User: The target is a bacterial ASCH domain-containing protein, and the binder is a 93-residue minibinder.

Target sequence: MYALNFYTDLYGDVLRNNRKTVTIRMGDKSDKYQTGMVVWVTIGPRFGRRQKLYSAILDRVEVKTIAELSPRDIERENPEFRTQDDVINVLSRIYGDLITPDHRVTVIYFSRIDE

Starting binder: SEEEKQKKIKEILDYIKYLKADYKEDIKEFKKIIARYARKIKALKKDGGKEAKKEAKKAERFRRQFKVALKQSLGSYQFDRAEQLERLRKARQ

Computed backbone of the complex, before any changes:
């Protein structure tokens, strides 16, 4: 099964309390992540042991630019985020690249499966 | 340094072992989840109420998706393993 992996303890609480229900990934990932898929939601290092938190269903997968992110997309990515600049900053740290509002991202909307 | 190189090689080899163990554990867990959904669906159909029928349809969809995930698990593992073998090749250069 594919996984949505999240780095570090920073996301653990917001994932466990269902406040994080959107993840924004650089580029077009629509060939890997599709509406209706079930995935593990995991936390841990990129190449290391990961904790499986729960399974989720992908409610919606959209490819759009960072400039097209709605306030709701931004809040659901991280409830402490307020603007697209917050998204740009976190993605720049994850990918180590200069990121601009016209860069394309894949917005993944997911719901926890309580089973 | 040679020590850092050998440490990196060991980390990659250990992670490949983890990927295989994780894949085997996933297969076992998917089979348990699929079976649990089968029991849930049977109970919901026995109830027969409007909400139970709606929940049964949702549970049937999830069970099918977990069956798809089970069938794809080998390919997903093989893809992740191939990435680590390339990292290993580069680390040994």
């Amino acid at each position: 099964m594919y996984a949505l992996n999240f780095y570090t303890d920073l996301y653990g609480d917001v994932l466990r309390n269902n406040r994080k229900t959107v993840t924004i990934r650089m580029g077009d990932k629509s060939d890997k992540y599709q509406t209706g898929m079930v995935v593990w939601v995991t936390i841990g290092p990129r190449f290391g042991r990961r904790q499986k938190l729960y399974s989720a269903i992908l409610d919606r997968v959209e490819v759009k630019t960072i400039a097209e992110l709605s306030p709701r997309d931004i809040e659901r990515e991280n409830p402490e985020f307020r603007t697209q600049d917050d998204v740009i900053n976190v993605l720049s740290r994850i990918y180590g690249d200069l990121i601009t509002p016209d860069h394309r991202v894949t917005v993944i909307y997911f719901s926890r499966i309580d089973e | 340094s040679e020590e850092e190189k050998q440490k990196k090689i060991k980390e990659i080899l250990d992670y490949i072992k983890y990927l295989k163990a994780d894949y085997k554990e996933d297969i076992k867990e998917f089979k348990k989840i699929i079976a649990r959904y089968a029991r849930k669906i049977k109970a919901l159909k026995k109830d027969g109420g409007k909400e139970a029928k709606k929940e049964a349809k949702k549970a049937e969809r999830f069970r099918r998706q977990f069956k798809v995930a089970l069938k794809q698990s080998l390919g997903s593992y093989q893809f992740d393993r191939a990435e680590q073998l390339e990292r290993l090749r580069k680390a040994r250069q």

What does the site look like?

Advisor: Two binder helices lie against target strands carrying Val38, Trp40 and Lys52. Around these are the target's N-terminus, its loop from Arg46 to Arg50, and its Ile113 and Glu115. All structures and outcomes here are computed, with no binder made or measured. Each candidate is built on the best design so far, called the reference.

User: Binder Phe62 rests on target Ile57 and Ile113, while binder Glu83 touches target Phe47 and forms a salt bridge with Arg46. Is the F62M+E83Y candidate predicted to bind more strongly?

Advisor: No, it appears comparable, so the start remains the reference. Met62 keeps both isoleucine contacts, and Tyr83 touches Phe47 without the salt bridge. Both positions seem to allow some change, though opposing effects could cancel.

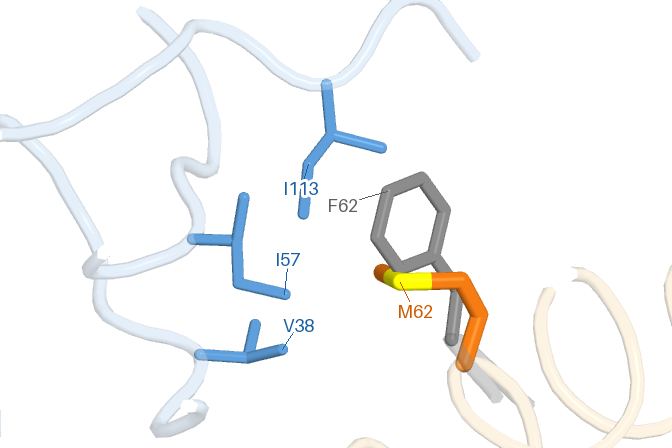
F62M beside target Val38, Ile57 and Ile113, with the old side chain gray, the new one orange and target residues blue. Dashes in these pictures mark polar contacts in a single prediction; the description keeps to bonds found in a majority of the models.

User: Binder Tyr15 lies against target Phe47 and Gly48, and binder Gln72 grazes target Tyr2. True or false: Y15I+Q72I would favor binding.

Advisor: False; it is predicted to disfavor binding greatly. No reliable placement emerges, so the new contacts are unknown. Losing the aromatic ring against the loop may matter, but the replacements cannot be separated.

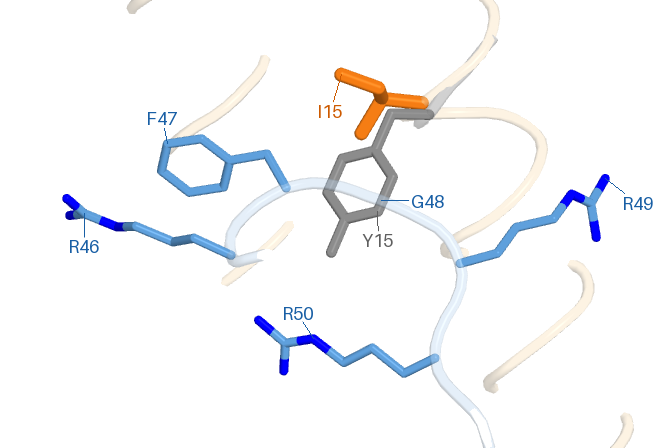
Y15I overlaid on the reference pose, with target residues Arg46 to Arg50.

User: Binder Glu29 leans on target Trp40, and binder Lys40 just reaches target Glu115. With E29V+K40R, would you call the result a stronger or weaker binder?

Advisor: Much weaker, by prediction, and its position on the target is uncertain. Valine is shorter than glutamate and less suited to a helix, which might compromise the Trp40 contact.

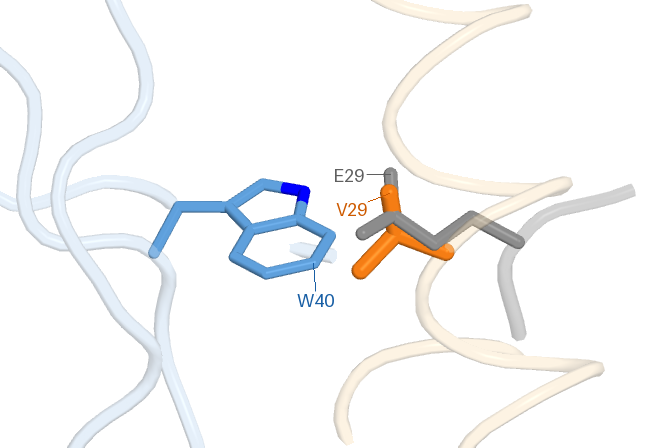
E29V overlaid on the reference pose, beside target Trp40.

User: E29M+E83Q changes the binder glutamates that meet target Trp40 and the Arg46 and Phe47 pair, respectively. True or false: this candidate binds less tightly than the reference.

Advisor: True, it is expected to bind far less tightly. There is no dependable structure to explain why, though removing two negative charges could weaken attraction to this site's basic residues.

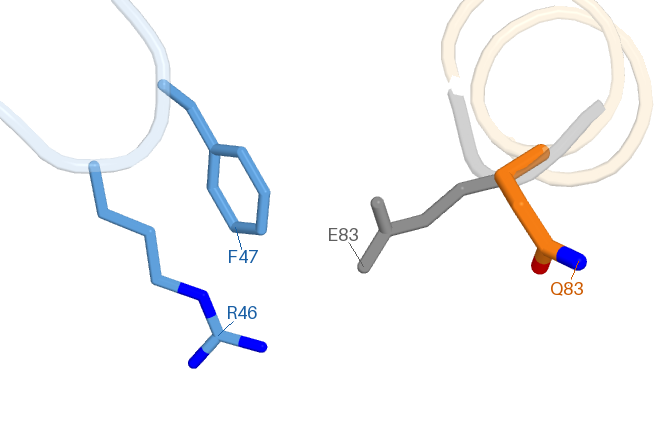
E83Q overlaid on the reference pose, near target Arg46 and Phe47.

User: Binder Arg87 contacts target Phe47, while binder Lys40 skims target Glu115. How does K40Y+R87E compare with the reference?

Advisor: It probably underperforms by a wide margin. The prediction settles on no convincing arrangement. Glutamate may cover Phe47 less well than the longer arginine, but Tyr40 on the binder could also be responsible.

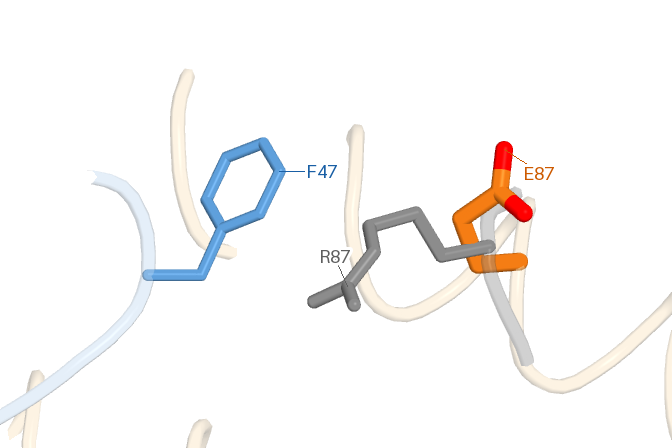
R87E overlaid on the reference pose, beside target Phe47.

User: Binder Phe62 touches target Ile57 and Ile113, whereas binder Phe79 has no lasting partner. Is F62R+F79E predicted to bind more strongly?

Advisor: Yes, it appears to bind much more strongly and becomes the reference. Glu79 lies against target Tyr2 and hydrogen-bonds to it, while Arg62 retains only Ile113. Binder Ser76 also gains a hydrogen bond to the backbone of target Met1. A better hold on the N-terminus plausibly outweighs some lost packing, although neither replacement is seen alone.

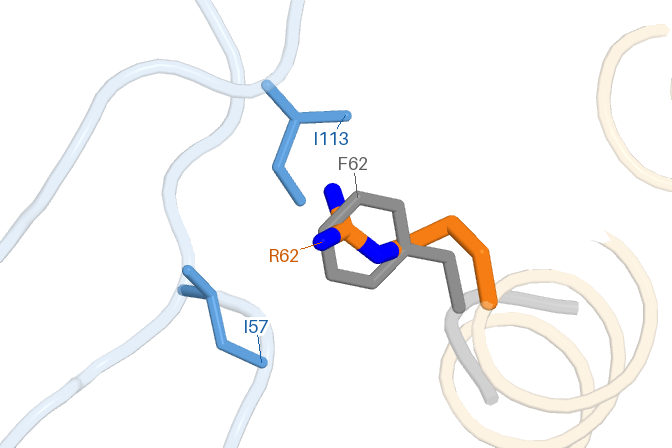
F62R with target Ile57 and Ile113.

User: Binder Arg36 hydrogen-bonds to the backbone of target Glu115. Binder Ser76 has that Met1 bond and touches target Tyr2. True or false: R36K+S76W would favor binding.

Advisor: True, according to the prediction, and both replacements carry forward. Lys36 hardly reaches Glu115, but Trp76 spreads across target Tyr2, Ala3, Lys32, Tyr33 and Met37. Binder Tyr15 and Tyr18 gain hydrogen bonds to the target loop's backbone. These additions may offset the bonds given up.

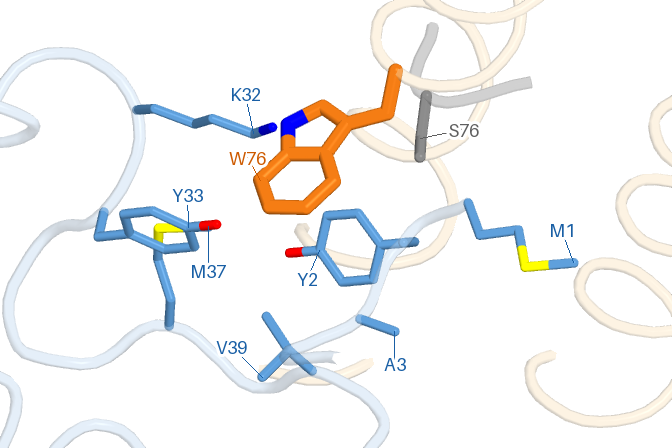
S76W among target Met1, Tyr2, Ala3, Lys32, Tyr33 and Met37.

User: Binder Tyr15 now bonds to the backbone of target Arg46 besides covering Phe47 and Gly48, and binder Asp22 touches target Met1. Would Y15R+D22L make a stronger or weaker binder?

Advisor: A far weaker one is predicted. Arg15 still meets Phe47 but sits near target Arg50, where like charges probably repel. Leu22 finds no stable contact, and binder Asp26 loses its salt bridge with target Lys52.

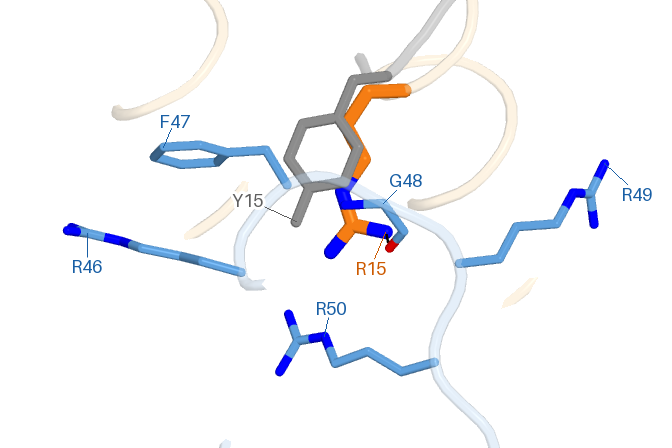
Y15R beside the target loop from Arg46 to Arg50.

User: Binder Lys36 only brushes target Glu115, while binder Trp76 covers the patch around target Tyr2 and Tyr33. Evaluate K36Y+W76Y against the reference.

Advisor: It probably falls far short. Tyr36 makes no consistent contact, Tyr76 reaches only target Met1 and Tyr2, and binder Tyr15 loses its hydrogen bond. Reduced coverage may contribute, but so may the change at binder position 36.

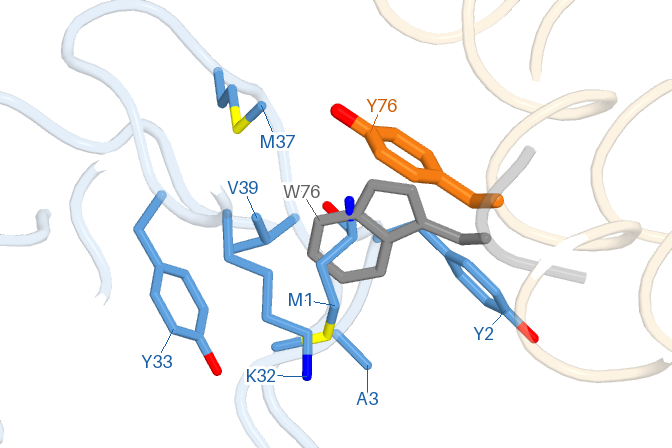
W76Y with target Met1, Tyr2, Ala3, Lys32, Tyr33 and Met37.

User: Binder Phe30 sits against target Tyr2 and Trp40, and binder Trp76 still spans its patch. How does F30V+W76S affect the design?

Advisor: It probably outperforms the reference, and takes its place. Ser76 touches Tyr2, while Val30 settles on target Met1. Binder Phe66 and Ala69 also gain Met1 contacts, and binder Asp26 hydrogen-bonds to its backbone. Smaller side chains may let the N-terminus nestle between the helices, so the broad tryptophan contact seems dispensable here.

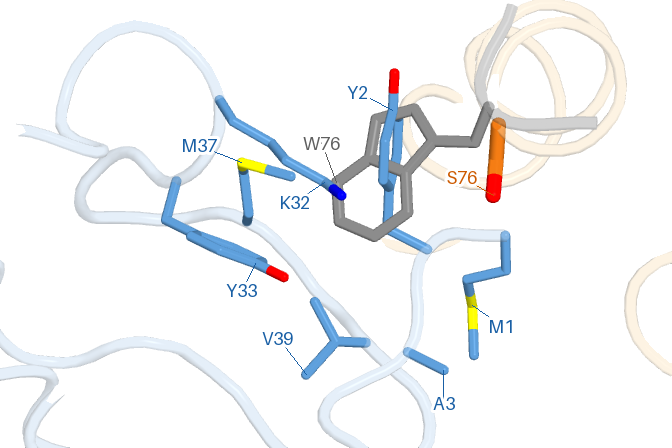
W76S with target Met1, Tyr2, Ala3, Lys32, Tyr33 and Met37.

User: In this reference, binder Val30 touches target Met1, and binder Lys36 hydrogen-bonds to the backbone of target Glu115. Is V30M+K36N predicted to bind more strongly?

Advisor: No, it appears to bind far more weakly. The binder docks differently, with Met30 on target Phe47 and Asn36 meeting target Asp97 and the backbone of Tyr95. This suggests that the pair no longer supports the earlier fit.

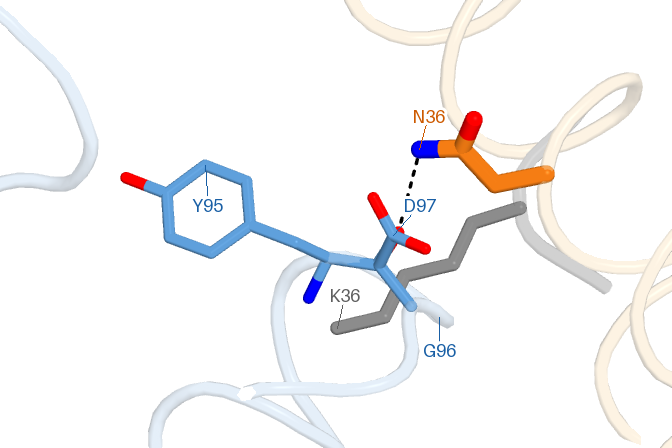
K36N near target Tyr95, Gly96 and Asp97, with the reference binder overlaid on the candidate's pose.

User: Binder Phe66 nests among target Met1, Val38, Ser55 and Ile113, and binder Glu83 meets target Arg46 and Phe47. True or false: F66R+E83Q would favor binding.

Advisor: False; predicted binding drops sharply. Arg66 keeps Val38, hydrogen-bonds to Ser55 and pairs with target Glu115, but the binder shifts and its Val30 and Glu79 leave the target's N-terminus. Gln83 keeps only Phe47. The new polar bonds apparently cannot repay the lost aromatic packing and other contacts.

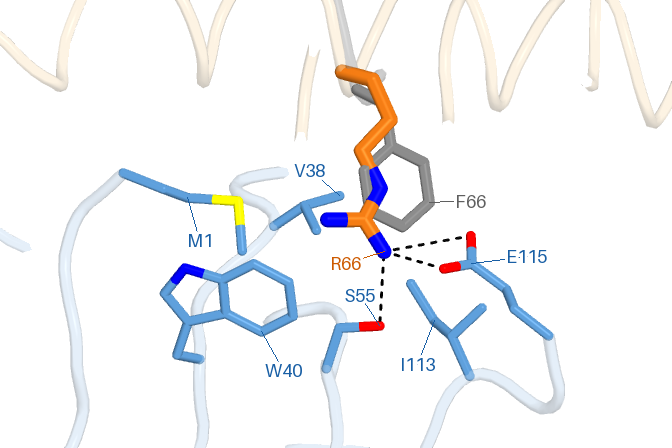
F66R among target Met1, Val38, Trp40, Ser55, Ile113 and Glu115.

User: Binder Tyr15 covers target Phe47 and Gly48, and binder Glu83 holds the same loop at Arg46 and Phe47. Would you call Y15E+E83G stronger or weaker?

Advisor: Much weaker, as modelled. Glu15 stays against the loop, but Gly83 loses touch with it, and a new salt bridge from binder Asp22 to target Arg49 does not compensate. The loop is probably less well covered, and glycine may also loosen the helix.

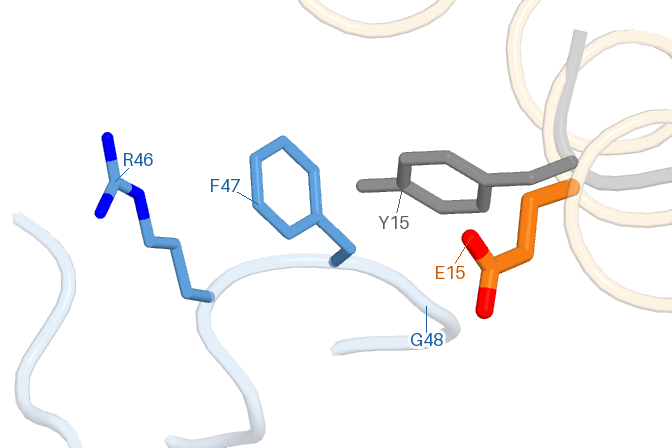
Y15E beside target Arg46, Phe47 and Gly48.

User: Binder Lys17 has no regular target contact, while binder Gln84 touches target Phe47. True or false: K17A+Q84E binds less tightly than the reference.

Advisor: True, computed binding is weaker. Ala17 remains out of contact and Glu84 still touches Phe47, so the contacts leave this result unexplained.

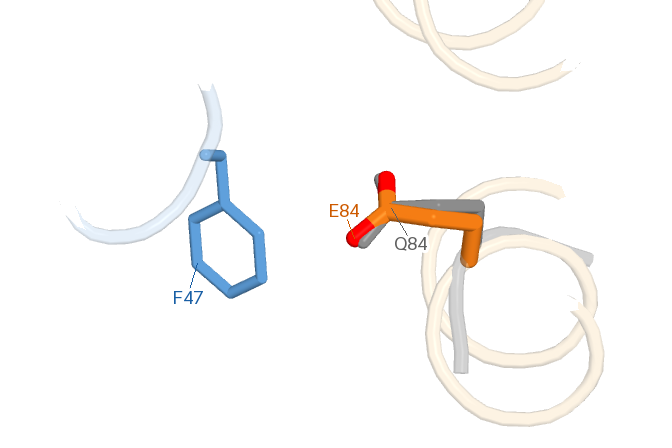
Q84E beside target Phe47.

User: Binder Arg62 rests on target Ile113, and binder Gln72 on target Tyr2. Evaluate R62N+Q72W.

Advisor: It probably underperforms the reference. Asn62 scarcely reaches Ile113, and Trp72 keeps Tyr2 without adding a partner. Asparagine may be too short for a contact that phenylalanine, methionine and arginine all make.

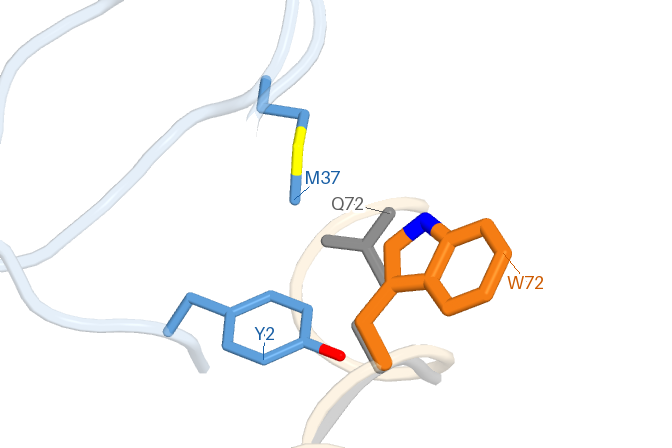
Q72W near target Tyr2 and Met37.

User: Y15S+E83Q replaces the binder's ring on target Phe47 and Gly48, along with its charged partner for target Arg46. Is this candidate predicted to bind more strongly?

Advisor: No, it appears to bind more weakly. Ser15 and Gln83 only skim the loop, which likely accounts for the decline, even though binder Asp22 pairs with target Arg49. The contacts do not show why the penalty is smaller than in other candidates lacking Tyr15.

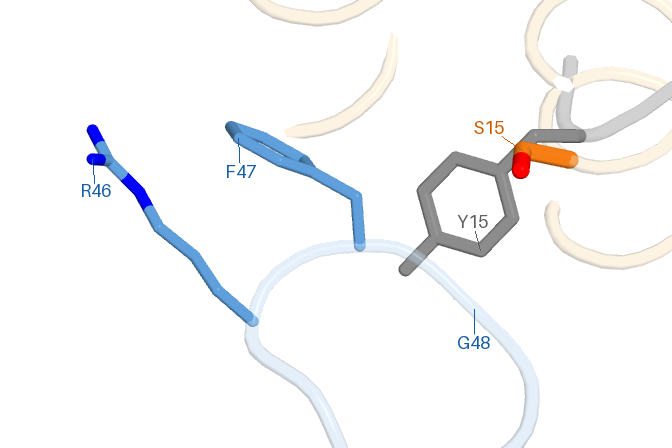
Y15S beside target Arg46, Phe47 and Gly48.

User: Binder Ile33 lies against target Glu115, and binder Tyr15 against target Phe47 and Gly48. True or false: Y15L+I33N would favor binding.

Advisor: False; it is expected to disfavor binding heavily. Leu15 preserves both loop contacts, but Asn33 disengages, and binder Phe66 loses target Met1 and Ser55. A polar residue at position 33 may disturb nearby packing, or leucine may be a poor substitute for the ring.

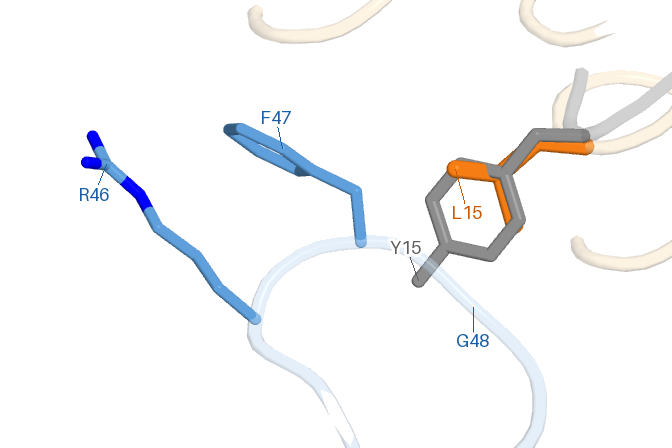
Y15L beside target Arg46, Phe47 and Gly48.

User: Which design ranks highest overall?

Advisor: The one carrying F30V+R36K+F62R+F79E, with Ser76 as in the start. It is predicted to bind far better than the starting design, with a confidently modelled interface.

Its sequence is: SEEEKQKKIKEILDYIKYLKADYKEDIKEVKKIIAKYARKIKALKKDGGKEAKKEAKKAERRRRQFKVALKQSLGSYQEDRAEQLERLRKARQ

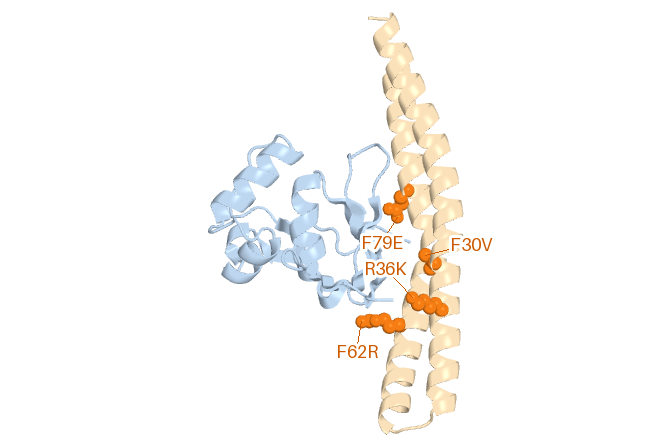
The whole final complex, with the target pale blue, the binder pale orange and side chains that differ from the start as orange spheres.

User: What does this target want from a binder?

Advisor: The predictions favor a nonpolar center, with binder Val30, Phe66 and Ala69 gathered around target Met1 and the latter two also covering Val38. Polar groups border it. Binder Asp26 and Ser73 hydrogen-bond to Met1's backbone, binder Asp26 and Glu29 meet target Trp40 and Lys52, and binder Glu79 engages target Tyr2 and Lys32. A small serine suffices at binder position 76.

Around target Phe47, they favor an aromatic Tyr15 on the binder, supported by Glu83, Gln84 and Arg87, although tyrosine at 83 is tolerated in one pairing. Near target Ile113 and Glu115, they favor a long side chain at binder position 62, a nonpolar one at 33 and a basic one at 36.

They argue against a positive charge near target Arg50, a charge at binder position 66, and stripping side chains from the loop contact. Because the replacements all come in pairs, each preference at a single position remains an inference.